Client: The target is a dehydrogenase from Marichromatium: MQVSSYPWADALPLVARPSVGALLALCEENFARLARLAPDLSQLEGRRLSPHASGVDLVLEVESQTRYMTLLRLTYLFPTGEGGVRSDPDARLRAYHDARQLEVLELEQSLWSMRNGYAPPTLAHKWRANLFLAKWLNYCLGQGHCFLAARPAVSGATSPGRRLPICP

The starting binder is a nanobody, numbered sequentially along its chain: QLQLVESGGGLVQPGGSLRLSCEASGFSIRNREIGWYRQAPGKQRELVAYIDYSGSTTYADSVKGRFTISRDNAKNTVYLQMNSLRPEDTAIYYCAKAFSIGGRILVDYWGKGTPVTVSS

In silico complex, binder last:
Amino acid sequence: MQVSSYPWADALPLVARPSVGALLALCEENFARLARLAPDLSQLEGRRLSPHASGVDLVLEVESQTRYMTLLRLTYLFPTGEGGVRSDPDARLRAYHDARQLEVLELEQSLWSMRNGYAPPTLAHKWRANLFLAKWLNYCLGQGHCFLAARPAVSGATSPGRRLPICP
Amino acid sequence: QLQLVESGGGLVQPGGSLRLSCEASGFSIRNREIGWYRQAPGKQRELVAYIDYSGSTTYADSVKGRFTISRDNAKNTVYLQMNSLRPEDTAIYYCAKAFSIGGRILVDYWGKGTPVTVSS
Repeated sequence: MQVSSYPWADALPLVARPSVGALLALCEENFARLARLAPDLSQLEGRRLSPHASGVDLVLEVESQTRYMTLLRLTYLFPTGEGGVRSDPDARLRAYHDARQLEVLELEQSLWSMRNGYAPPTLAHKWRANLFLAKWLNYCLGQGHCFLAARPAVSGATSPGRRLPICP
Repeated sequence: QLQLVESGGGLVQPGGSLRLSCEASGFSIRNREIGWYRQAPGKQRELVAYIDYSGSTTYADSVKGRFTISRDNAKNTVYLQMNSLRPEDTAIYYCAKAFSIGGRILVDYWGKGTPVTVSS
């Protein structure tokens, strides 16, 4: 069995030579996509699940938070039957809050990977990874995934029935 | 290509010790969850020891105090130290890349297994 395509990979751009400016713009767009997926990213902690009726769940894990950045991991969990999963894709990301840029640190997926077993990523490798991430994030948004900051359930104190924030 | 390769199994007398190794390739075990499972003949595969992404460990009651899971990020390897082995510990031991969420453990990838036999 071969994982030969993702629902969002119907058209990979043929990229002869991306520019640094184009890459920076894409990283900014990906930050905006992530901000839609997780509006309160800087307030999230721990591991969060966004379930989906199809059974393909999205997981966001915050690895660290500073005033400048969030280090996180984003993972799609495909059920394989018999209670198993396949984590694919799996990305380690750094969100720079002031610069509003999203950096792909690691990307593992069935068609190719960007990882540290090779020389530092080239501009072309970074472009390919960020374009994949853009399509993947758009797909997740289209599927209705989101991650909201959890709040203590104090609704009985002052506001009975108060809800957690809802993604736009 | 993701791989989990177990080693260190074998034949040992009751009361003896073995150290199992699980070397990962194709991914980093840093901040990843790894479990050791075992399957005795005629039995269902059961969780023996688990280390979560934060490094917290849990153990099956039947092995608590005798088995220790640990990891060495530099070697990309997870270990199972097994002390005071008993005949009922006889099984094929599997390393698994897994995911704990919502009180459940979901296995992503199984190793091939390494046999352990405890007999006099």

Consultant: All structures and binding outcomes here are computed predictions, not measurements.

Client: What's K97→T/D108→S likely to do to binding?

Consultant: Likely diminish it greatly, so the starting design remains the incumbent. Both positions are in the binder's CDR3 loop. D108 forms a salt bridge with target R86 and hydrogen bonds with R86 and S87, while K97 just grazes that serine. The variant cannot be placed reliably on the target. Losing the carboxylate is a plausible cause, but this round doesn't separate the changes.

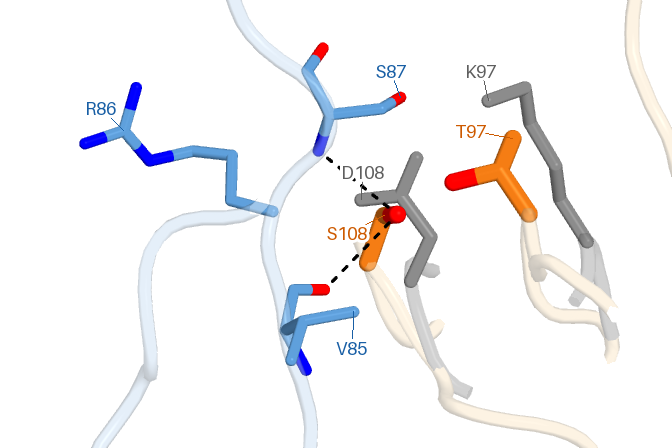
D108→S and K97→T beside target V85, R86 and S87, with old side chains gray, new ones orange and target residues blue. The close-ups each come from a single predicted structure, whose polar contacts are dashed; the text counts only contacts that most of the models share.

Client: True or false: N31→S/I101→F weakens predicted binding.

Consultant: False; predicted binding barely shifts, and the incumbent stays. In CDR1, serine rests against target E63, which asparagine only brushes. In CDR3, I101 touches target L49, while the larger phenylalanine also reaches R47, V59 and L77. Meanwhile, binder F99 trades target V59 for S87. There seems to be room for a ring, but the wider contact brings no net advantage.

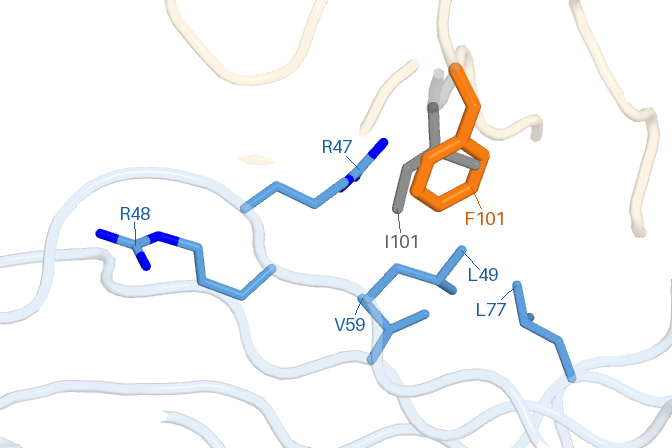
I101→F among target R47, R48, L49, V59 and L77.

Client: How does E33→L/L106→V compare with the incumbent?

Consultant: It probably underperforms by a wide margin, and is dropped. Binder E33, in CDR1, forms a salt bridge with target R47, and L106, in CDR3, lies against target V85. No dependable bound arrangement emerges for the variant. Leucine cannot pair with arginine's charge, and valine has less reach than leucine, so either change could be responsible.

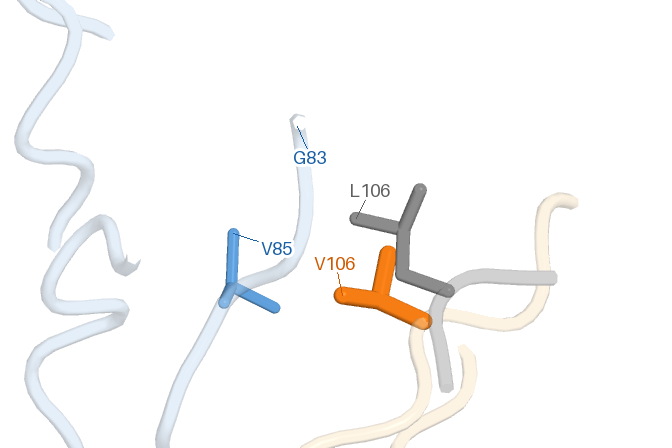
L106→V near target G83 and V85.

Client: What's I101→L likely to do to binding?

Consultant: Likely nothing, so isoleucine stays. Both side chains meet target L49, as suits similar hydrocarbons on a nonpolar neighbor. Elsewhere, binder S28 gains a backbone hydrogen bond to target E108, and binder Y109 touches and hydrogen-bonds to target R86, without moving the outcome.

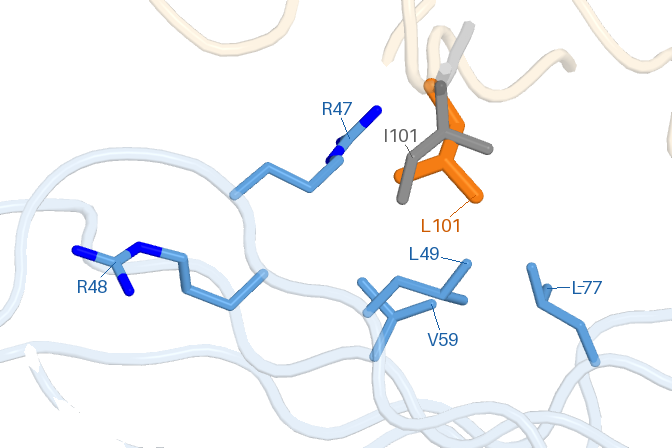
I101→L among target R47, R48, L49, V59 and L77.

Client: True or false: E33→R/K97→R/L106→T is expected to make a weaker binder.

Consultant: True, it is predicted to be far weaker, and is discarded. The acid paired with target R47 becomes a positive residue that could repel it. The leucine against target V85 becomes smaller and more polar, and the lysine near target S87 grows bulkier. With no trustworthy placement of the variant, these remain possible causes that cannot be told apart.

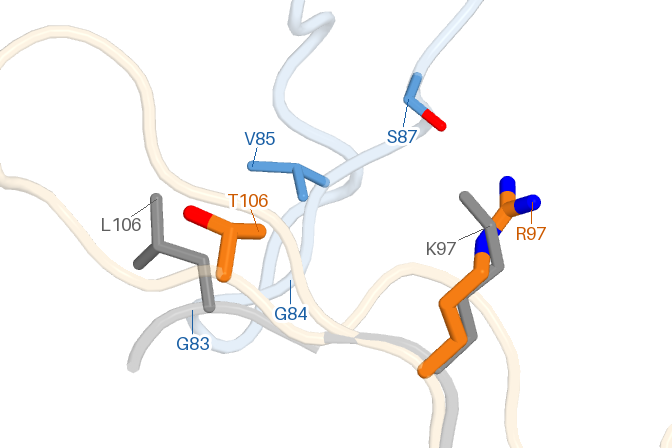
L106→T and K97→R laid onto the incumbent's pose, near target G83, G84, V85 and S87.

Client: Evaluate S54→L against the incumbent.

Consultant: It probably matches the incumbent, and isn't kept. Neither serine nor leucine at this CDR2 position holds a lasting contact with the target, so in this setting the added hydrocarbon appears to have nothing to lean on.

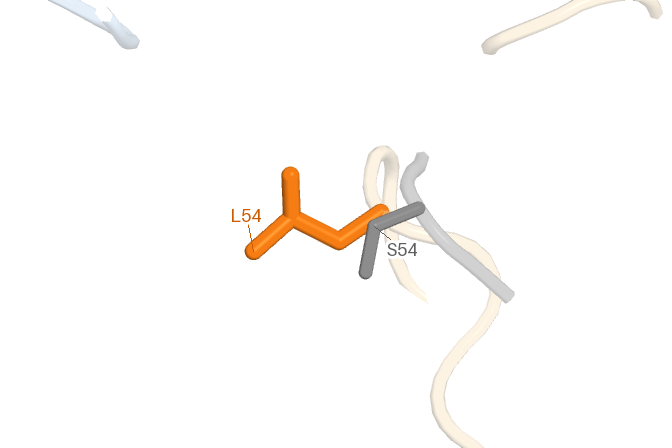
S54→L, with no target residue close enough to draw.

Client: What's the likely effect of Y53→F?

Consultant: Likely none, and the incumbent stands. With or without its hydroxyl, this CDR2 ring lies against target R47 and E61. Both have hydrocarbon stems that can support an aromatic face, which suggests that the ring provides the useful contact here.

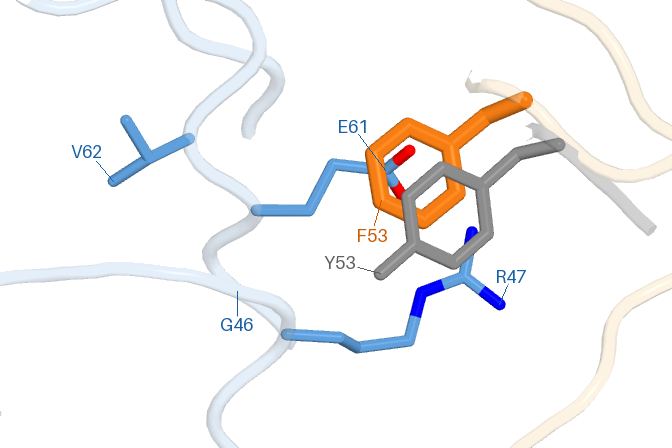
Y53→F beside target G46, R47, E61 and V62.

Client: True or false: V107→D lowers predicted affinity.

Consultant: True, modelled binding becomes weaker, so valine stays. Binder V107, in CDR3, makes a backbone-to-backbone hydrogen bond with V85 in a target strand. The aspartate variant finds no convincing position on the target. Aspartate has the same backbone groups but favors strand geometry less and is costly to remove from water, so it may unsettle that pairing.

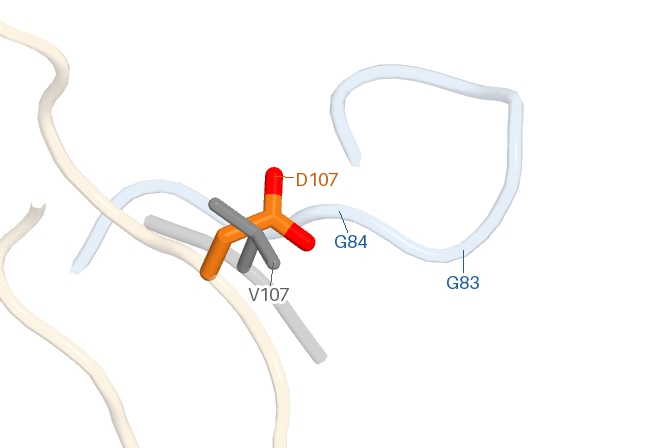
V107→D near target G83 and G84.

Client: How does D108→E fare against the incumbent?

Consultant: It probably outperforms it, and becomes the new incumbent. Glutamate keeps the hydrogen bonds to the side chain and backbone of target S87, still lies along R86, and now reaches V85. The salt bridge and backbone hydrogen bond to R86 disappear, while binder R32 gains a salt bridge with target E106. The longer side chain may fit this strand better, even without the charge pair.

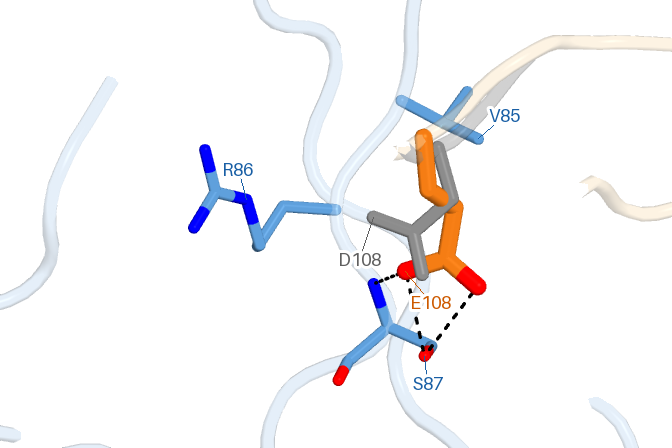
D108→E alongside target V85, R86 and S87.

Client: What's E33→D likely to do to binding?

Consultant: Likely enhance it, and the change is carried forward. The shorter acid preserves the salt bridge with target R47. Binder Y53 gains contact with target G46 and a hydrogen bond to the R47 backbone, though binder R32 loses its bridge to target E106. One reading is that a shorter link lets the neighboring CDR2 settle closer.

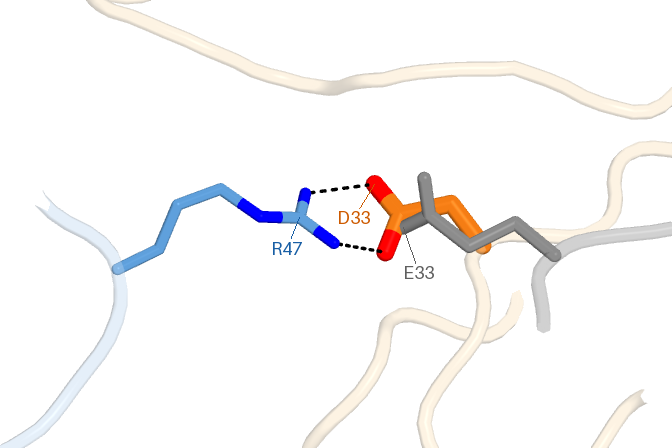
E33→D beside target R47.

Client: True or false: S28→T/Y53→F/V107→Y weakens modelled binding.

Consultant: False, it is predicted to bind more strongly, and all three changes are kept. In CDR1, T28 lightly brushes target R73, E106 and E108, where serine has no stable contact. F53 stays against target G46, R47 and E61 but gives up the hydrogen bond. Y107 retains the backbone pairing with target V85 and extends it to G83. Tyrosine suits extended backbones, which may help, but no single change can take the credit.

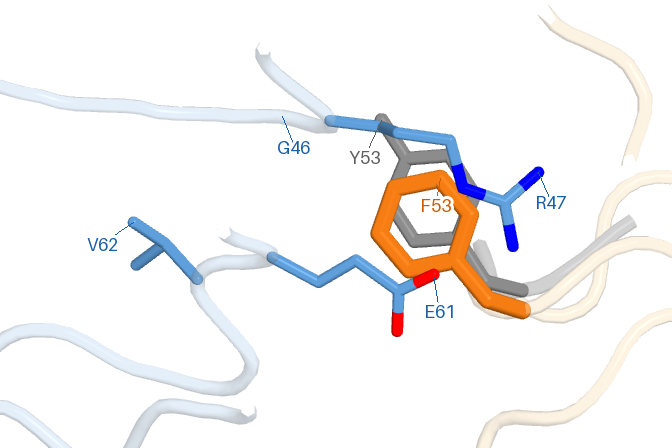
Y53→F with target G46, R47, E61 and V62.

Client: Evaluate F53→Y/F99→Q/E108→Y against the incumbent.

Consultant: It probably falls far short, and is set aside. In the incumbent, CDR3's F99 sits against target R47, L77 and S87, and binder E108 hydrogen-bonds to S87. Glutamine removes an aromatic surface, tyrosine at 108 replaces the acid with a bulky ring, and the ring at 53 regains its hydroxyl beside target R47. The variant's placement is too uncertain to show which matters most.

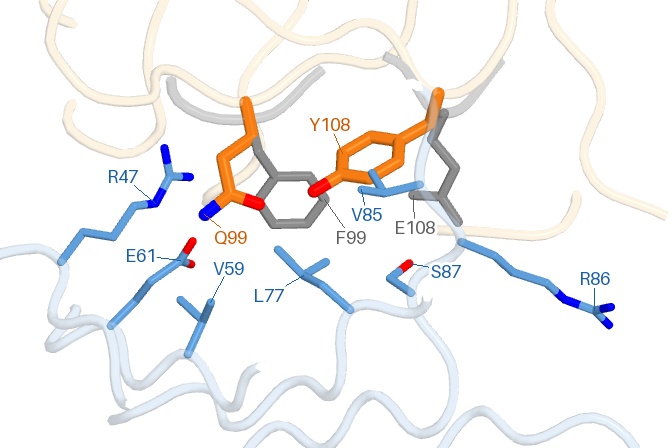
F99→Q and E108→Y laid onto the incumbent's pose, with target R47, V59, E61, L77, V85, R86 and S87.

Client: What should I expect from N31→G/S54→L?

Consultant: Likely stronger binding, and this becomes the incumbent. Binder N31 rests against target E63; glycine only skims E61, E63 and R73, while L54 now lies against E63. Binder F99 also gains target V85, although I101 loses target V59 and Y107 its bond to target G83. Since S54→L alone is neutral earlier, glycine may clear room for the leucine, but the intervening changes could matter too.

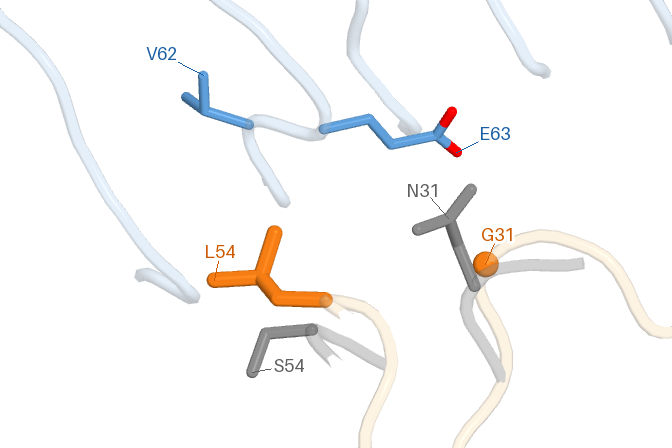
N31→G and S54→L near target V62 and E63.

Client: True or false: K97→L is predicted to weaken binding.

Consultant: True, computed binding becomes much weaker, so lysine stays. In the incumbent, K97 hydrogen-bonds to target S87. Leucine's side chain cannot do that, and no reliable complex emerges. This change stands alone, so it shows that the position matters, perhaps through that bond or through support for the shape of CDR3.

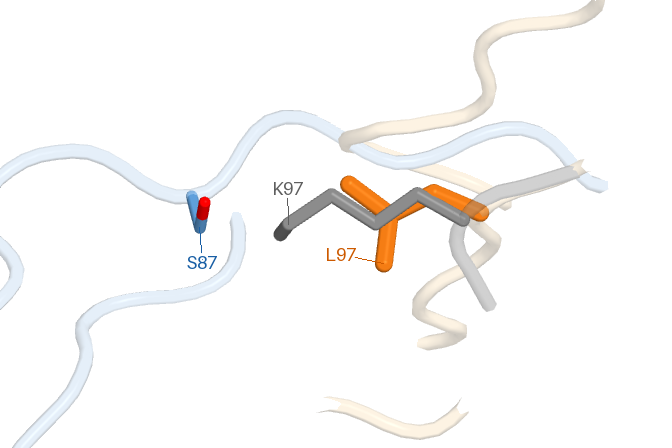
K97→L laid onto the incumbent's pose, beside target S87.

Client: How does T28→S/F53→Y measure up to the incumbent?

Consultant: It probably underperforms, and neither change is kept. Binder T28 by now hydrogen-bonds to target E106, whereas serine holds no lasting contact. Binder R30 also loses its salt bridge to E106, and F99 leaves target V85. Y53 regains its bond to the target R47 backbone, and binder F99, I101 and E108 pick up contacts, apparently without compensating. As the swap at 53 alone is neutral earlier, I suspect the losses at E106, though this round doesn't isolate them.

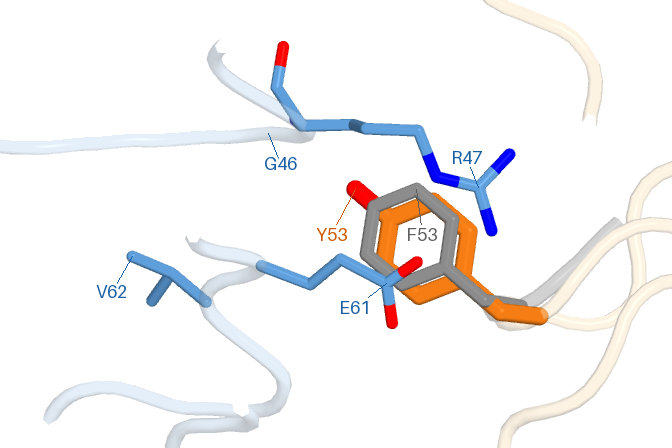
F53→Y beside target G46, R47, E61 and V62.

Client: What's I29→V likely to do to binding?

Consultant: Likely nothing, and the incumbent is unchanged. Neither residue at this CDR1 position engages the target consistently, and the loop appears to tolerate a slightly smaller branched side chain.

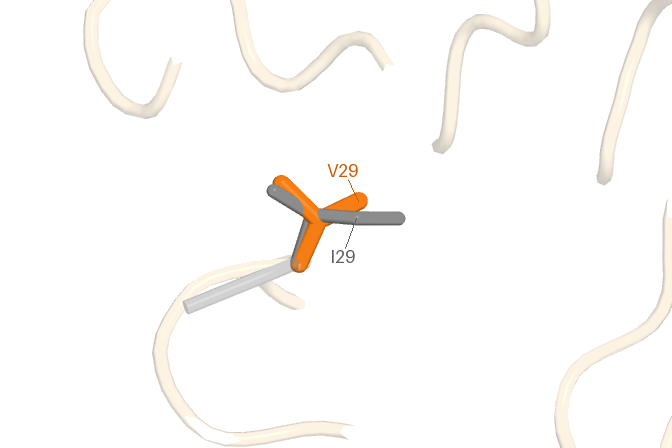
I29→V, with no target residue near enough to draw.

Client: Which design comes out best overall?

Consultant: The one carrying S28→T/N31→G/E33→D/Y53→F/S54→L/V107→Y/D108→E. It is predicted to bind far better than the starting design, with a confidently modelled interface. Its sequence is: QLQLVESGGGLVQPGGSLRLSCEASGFTIRGRDIGWYRQAPGKQRELVAYIDFLGSTTYADSVKGRFTISRDNAKNTVYLQMNSLRPEDTAIYYCAKAFSIGGRILYEYWGKGTPVTVSS

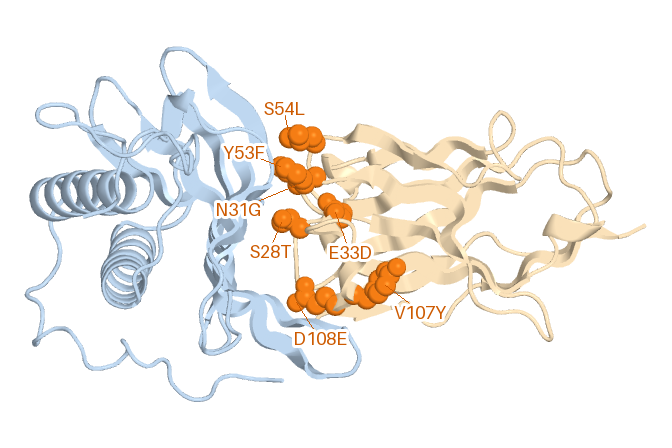
The whole final complex, with the target pale blue, the binder pale orange and side chains that differ from the start as orange spheres.

Client: So what does this target want from a binder?

Consultant: The predictions favor a CDR3 that runs along the target strand from V85 to S87. That means a strand-friendly residue such as tyrosine at binder position 107 for backbone pairing, and lysine at 97 and glutamate at 108 to hydrogen-bond with target S87. Binder F99 and L106 supply nonpolar surface around target L77 and V85, though neither is changed alone, and Y109 hydrogen-bonds to target R86.

Around target R47, they favor a short acid at binder position 33, with an aromatic ring at 53 and a hydrophobic residue at 101, where isoleucine, leucine and phenylalanine all appear acceptable. The target's acids are met by binder T28 and R30 at E106, R32 at D90, and L54, accompanied by G31, at E63.

The predictions argue against leucine at 97 and aspartate at 107. Less directly, since the evidence comes from combined changes, they argue against removing the acids at 33 and 108 or shrinking the hydrophobic residues at 99 and 106. Extra contacts alone do not ensure better predicted binding.